User: The target is an anti-sigma factor antagonist from Pseudonocardiaceae, possibly a single domain of it, and the binder is a 91-residue minibinder.

Target sequence: MAEPMGQPSPILDINVTRTGDVLAVAVTGELDIDTVPEVRAAISSGLSDPTSALVLDLSEIGFFSSAGLSLLLETRGRVGTLAIVATQRAVLRPIQLTSIAPLLNVFGSVDGALASIPSVQGAGQPK

Starting binder sequence: SPYQAIFALALALVEEGLLPEGGKFDPEDELDEKLFKELKKDNKPFEGEVKDLEEKGLITKENIGKIYQFALKQNLPLSPQEIVEAFYKEQ

Folding the sequences together gives this model.
Amino acid sequence: MAEPMGQPSPILDINVTRTGDVLAVAVTGELDIDTVPEVRAAISSGLSDPTSALVLDLSEIGFFSSAGLSLLLETRGRVGTLAIVATQRAVLRPIQLTSIAPLLNVFGSVDGALASIPSVQGAGQPK
Amino acid sequence: SPYQAIFALALALVEEGLLPEGGKFDPEDELDEKLFKELKKDNKPFEGEVKDLEEKGLITKENIGKIYQFALKQNLPLSPQEIVEAFYKEQ
């Protein structure tokens, strides 16, 4: 069967990378009850290796529902350090409105998030 | 997701205009309206349980904020009823 001529726009795109014991998951699209299970699965798959920190990059998320908030709380309990990258009001406002910001570590950039995790600091760091 | 139950309580707070941190729900803000609509959709399965707790007087306008803060501190995959039971046990 041939693929339809136009693909539907992706609802969700997930990019998983790893540097040592730091897992990075970048998510593009919308996080809601229909899409969160795929993100959870990607995180779970990545966590099958020893992981001290997770950087969850949500900077390209266009909408973030309470299902996304639930994923953050769930994921926070699964790693030693959770760093969240969020720049758009679509993600920041739900976190603020529901008062969960004090439970999270939110950064304005991937670089800032990585800098907060000593094992990921740049090469040549003194011992 | 069992963590979704915490946000069923957040829905009750939003309906009362009482979210304690981050400012109040703004019905003229398109993002807030979309978020509220999604909260209602996502928490439809808990609606009956929360209503029952309200009818029993276990969730009230006066205590919903404290119950929500308690739920956030617990950060456990508990149902609204389990959260409320734990809240009163610790009181």

What is the site like?

Advisor: It is mostly helical. The target's L69, L73, P94, L97, T98 and I100 form a largely nonpolar surface, accompanied by F63, the serines S65, S66 and S70, and the basic R89 and R93. All structures and binding effects here come from evaluating computer-modelled interfaces, and none is measured.

User: What does L31E do in the binder's second helix?

Advisor: L31E is predicted to diminish binding. Leucine rests against target R89, A90 and R93, whereas glutamate only grazes R89. An acid might seem suited to arginines, but the lost packing apparently matters more, even though binder D32 gains a salt bridge to target R89. The starting design remains the parent sequence.

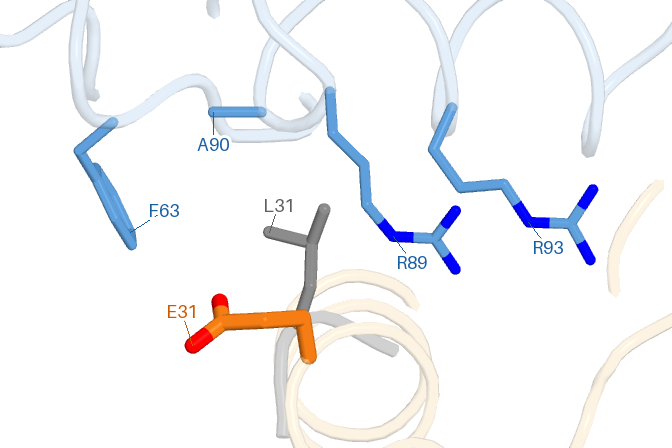
L31E is shown with the old side chain in gray, the new one in orange, and target F63, R89, A90 and R93 in blue. Dashes in these pictures mark polar contacts in a single prediction; the description keeps to bonds found in a majority of the models.

User: And L35F, one turn along that helix?

Advisor: L35F comes out ahead in the prediction. Leucine contacts target P94 and L97, while phenylalanine reaches S65, S66, L69, P94 and T98. The larger ring probably fills this space better, outweighing contacts lost by binder L31 and D42. This variant becomes the parent sequence.

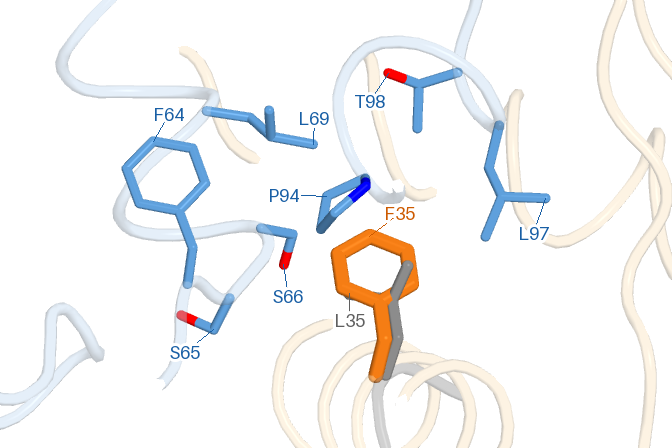
L35F is shown with target S65, S66, L69, P94, L97 and T98.

User: How does E38Q fare, also in the second helix?

Advisor: It is predicted to be neutral. Both side chains lie against target F63, and glutamine adds S65, while binder F35 loses touch with target S66. The charge seems to matter little, and E38 stays.

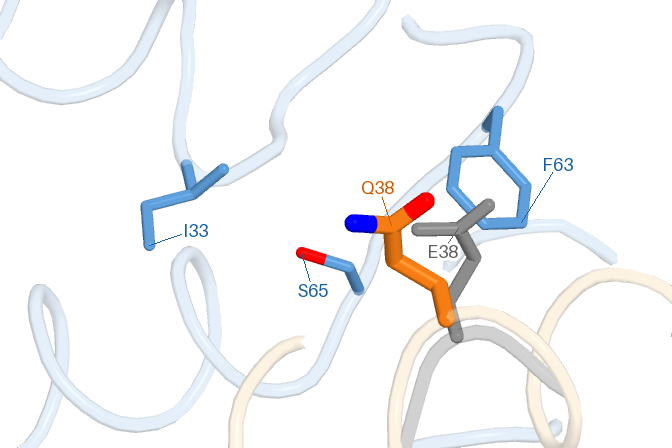
E38Q appears beside target I33, F63 and S65.

User: What about L72F in the third helix?

Advisor: Predicted affinity is lower with L72F. Phenylalanine keeps leucine's contacts with target I100 and L103 and adds L73, so the contacts do not explain the loss. The parent sequence keeps leucine.

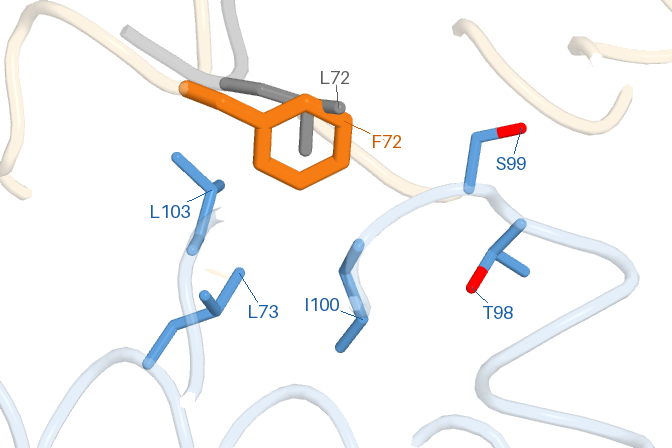
L72F is drawn with target L73, I100 and L103.

User: What happens with Y68T, in the same helix?

Advisor: Y68T is predicted to diminish binding greatly. Tyrosine lies against target T98 and hydrogen-bonds to its backbone; threonine, presumably too short, makes no lasting target contact. Other contacts shift both ways, with binder Q4 losing its hydrogen bonds to target S66 and S70. The change is dropped.

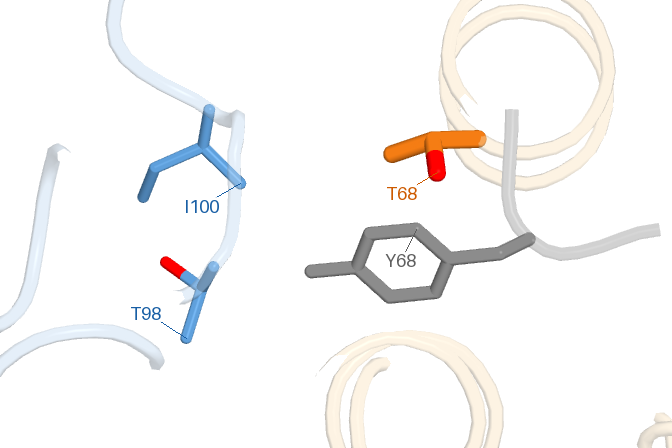
Y68T is shown near target T98 and I100.

User: And A10Y in the first helix?

Advisor: A10Y is predicted to boost binding. Alanine has no stable contact with the target, but tyrosine reaches its L97 and T98 and hydrogen-bonds to the L97 backbone. The longer side chain appears to bring an unused position into the interface. It joins L35F in the parent sequence.

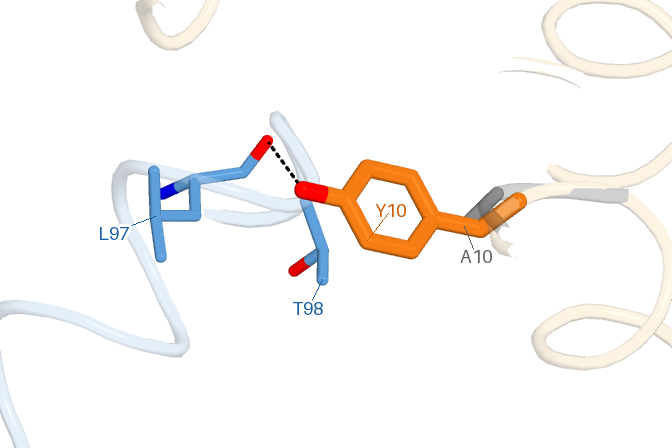
A10Y appears with target L97 and T98.

User: What does Y10Q do at that position?

Advisor: Y10Q comes out far behind in the prediction. Glutamine preserves the hydrogen bond to the target's L97 backbone and the contact with T98, but no longer nestles against L97. This suggests that a polar amide cannot replace the ring on this nonpolar patch. Y10 stays.

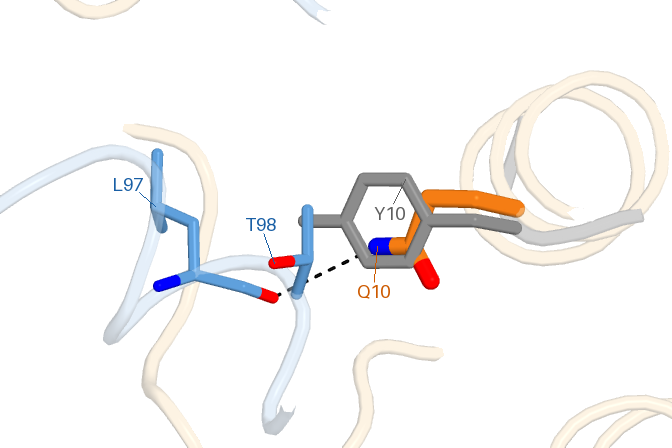
Y10Q is drawn beside target L97 and T98.

User: How about D42E in the second helix?

Advisor: Predicted affinity is higher with D42E. In the parent sequence, aspartate only leans on target I33. Glutamate contacts I33 and A67 and hydrogen-bonds to the backbones of I33, S66 and A67, as well as to the S65 and S66 side chains. One extra methylene probably lets the carboxylate reach these donors. The change is carried forward, although binder E38 now sits near the like charge of target D32.

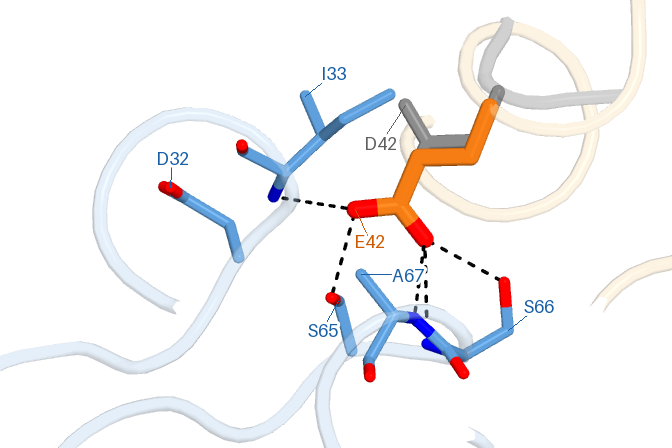
D42E is shown with target D32, I33, S65, S66 and A67.

User: Back in the third helix, what does Y68S do?

Advisor: It is predicted to be deleterious. Like threonine, serine gives up both the packing against target T98 and the hydrogen bond to its backbone. A hydroxyl on a short side chain seems unable to span the gap, so Y68 is retained.

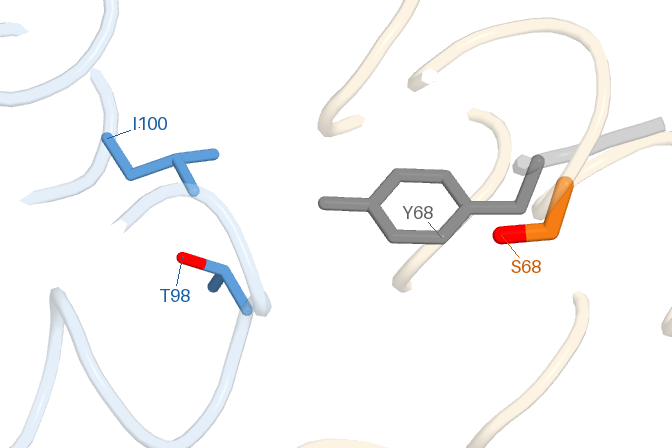
Y68S appears near target T98 and I100.

User: And K34F in the second helix?

Advisor: K34F comes out behind in the prediction. Either residue touches target F63, but only lysine forms a salt bridge with target E30. Losing that charge pair is the likely cost, though the backbone of binder G22 also loses a hydrogen bond to target S99. Lysine stays.

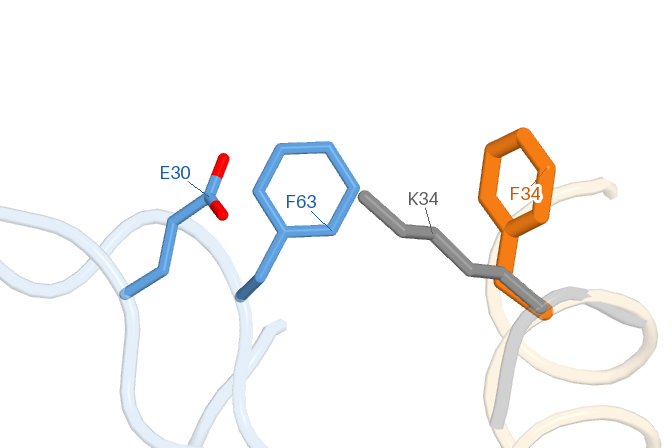
K34F is drawn with target E30 and F63.

User: What about F25M, in the loop before that helix?

Advisor: Predicted affinity is essentially unchanged. Phenylalanine only brushes target L97, and methionine settles against it more fully, but with no evident benefit. The parent sequence keeps F25.

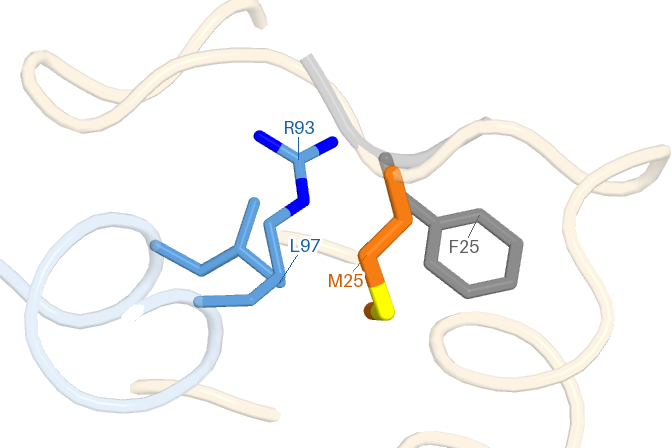
F25M is shown beside target R93 and L97.

User: What does S1P do at the binder's N-terminus?

Advisor: S1P is predicted to be neutral. Serine touches target S70 and hydrogen-bonds to E74. Proline instead meets target I33, while binder P2 picks up contact with target E74. The exchanges may simply cancel, and S1 remains.

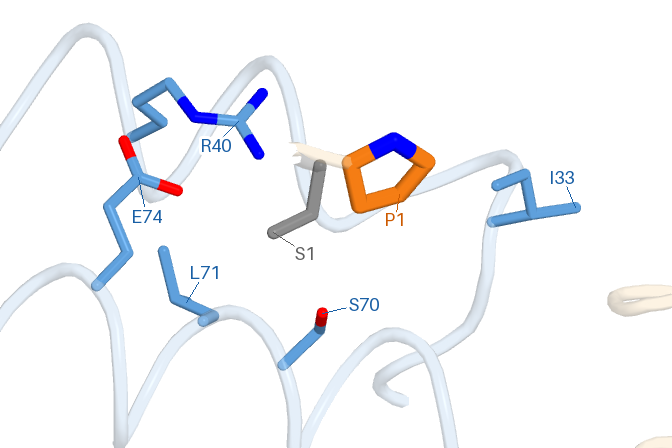
S1P appears with target I33, S70 and E74.

User: What is the effect of L72A in the third helix?

Advisor: L72A is predicted to diminish binding. In this parent sequence, leucine sits against target S99 and L103, whereas alanine only skims R76 and L103. Lost packing is the probable cause, but since the larger phenylalanine also falls behind, fit seems to matter more than size alone. L72 is kept.

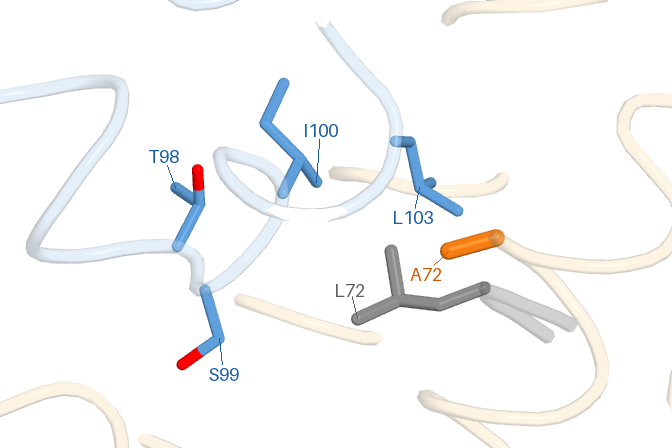
L72A is shown with target S99, I100 and L103.

User: How does Y10F compare in the first helix?

Advisor: It comes out level in the prediction. Phenylalanine still covers target L97 and T98 but lacks the hydrogen bond to the L97 backbone. Since glutamine keeps that bond and fares much worse, the ring's packing appears to be what counts. The parent sequence keeps tyrosine.

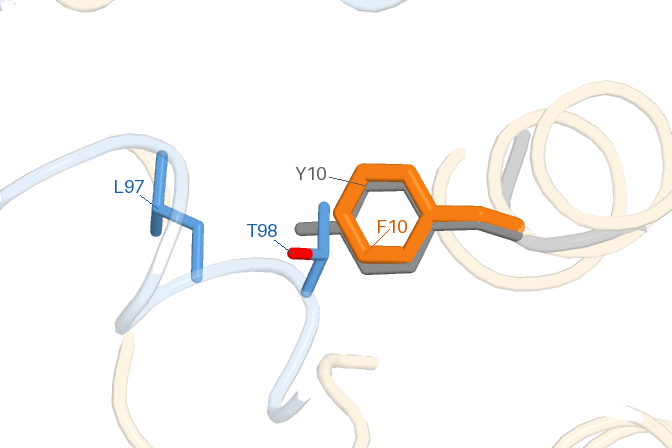
Y10F is drawn with target L97 and T98.

User: And F7D, one turn earlier in that helix?

Advisor: Predicted affinity is far lower with F7D. Phenylalanine spans target S66, L69, S70, L73, T98 and I100, while aspartate reaches only S66, with which it forms a hydrogen bond. A small charged group is probably a poor match for this largely nonpolar surface. Binder Q4 also loses its hydrogen bonds to target S66 and S70. F7 stays.

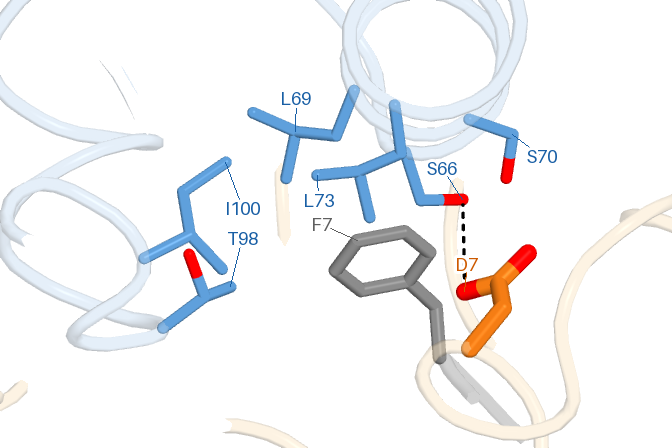
F7D appears among target S66, L69, S70, L73, T98 and I100.

User: What does F35R do in the second helix?

Advisor: F35R is predicted to be strongly deleterious. Arginine keeps the contact with target P94 and adds F63, but gives up the ring's contacts with S65, L69 and T98. It also brings a positive charge close to target R93. Poorer packing and repulsion likely both contribute, and the parent sequence keeps phenylalanine.

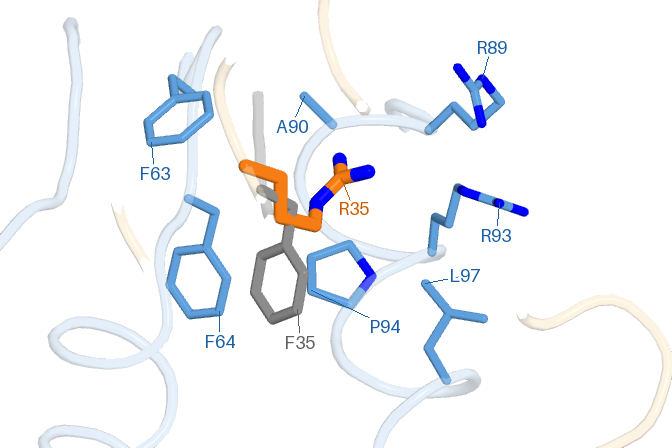
F35R is shown with target F63, R93, P94 and L97.

User: How does E38Q fare now that the parent sequence carries Y10 and E42?

Advisor: It is again predicted to be neutral. Glutamine lies against target F63 and S65 just as glutamate does, and removes the negative charge near target D32. That pairing of like charges apparently costs little, and E38 remains.

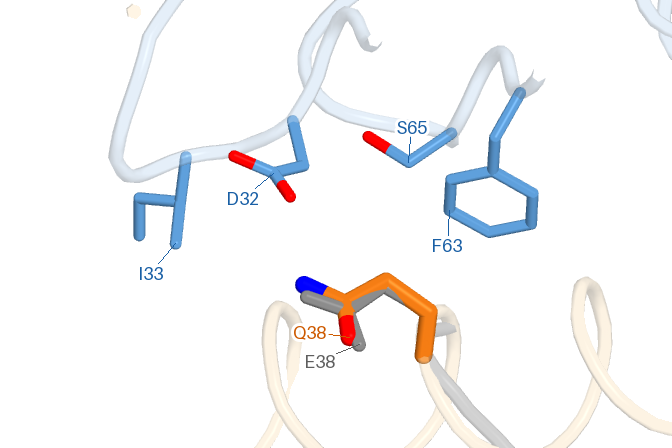
E38Q is drawn beside target D32, F63 and S65.

User: What about P2T, just before the first helix?

Advisor: P2T leaves predicted affinity about where it is. Proline makes only glancing contact with target E74, and threonine has no persistent partner, so there seems little to lose here. The backbone of binder Q4 gains a hydrogen bond to target S70, without evident benefit. The change is not adopted.

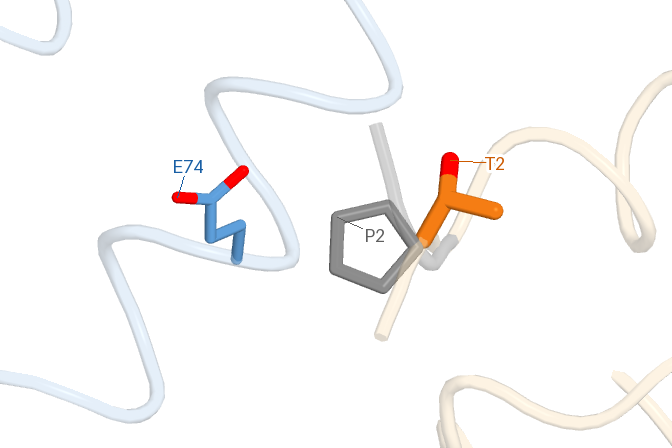
P2T appears near target E74.

User: And F7S in the first helix?

Advisor: F7S comes out far behind in the prediction. Serine only grazes target S66 and S70 and has none of the ring's contacts with L69, L73, T98 and I100. Because uncharged serine suffers heavily too, the missing ring probably explains much of the loss with aspartate. Phenylalanine is retained.

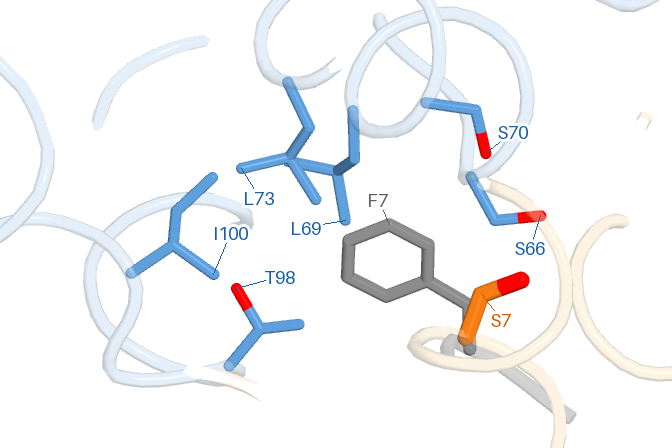
F7S is shown with target S66, L69, S70, L73, T98 and I100.

User: Which variant is best overall?

Advisor: The one carrying A10Y/L35F/D42E. It comes out far ahead of the starting design in the prediction, and its interface is modelled with confidence.

Its sequence: SPYQAIFALYLALVEEGLLPEGGKFDPEDELDEKFFKELKKENKPFEGEVKDLEEKGLITKENIGKIYQFALKQNLPLSPQEIVEAFYKEQ

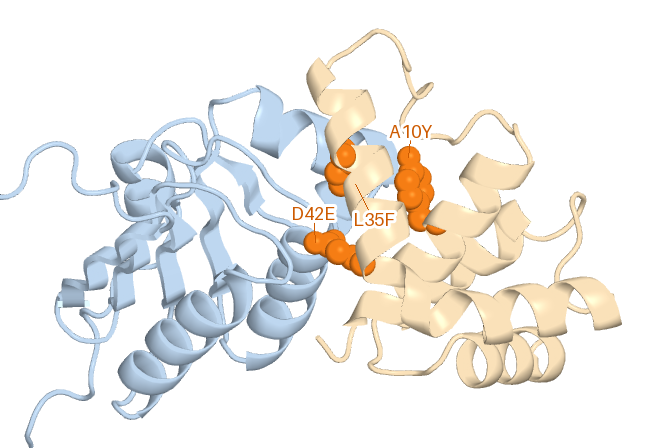
The whole complex is shown with the target in pale blue, the binder in pale orange and the A10Y/L35F/D42E side chains as orange spheres.

User: So what does this target want from a binder?

Advisor: The predictions favor aromatic side chains gathered around target T98 and its nonpolar neighbors. Binder F7 covers target L69, L73 and I100, binder F35 meets target L69 and P94, and binder Y68 reaches the target's T98 backbone. At binder position 10, either tyrosine or phenylalanine serves against target L97.

Around this core, they favor a glutamate at binder position 42 to hydrogen-bond with the target's S65 to A67 stretch, a lysine at 34 to pair with target E30, and leucines at 31 and 72. Binder positions 1, 2, 25 and 38 tolerate the changes tried.

The predictions disfavor replacing the core rings with small, polar or charged side chains, including an arginine at 35 near target R93. They also disfavor glutamate at 31, phenylalanine at 34, and either alanine or phenylalanine at 72.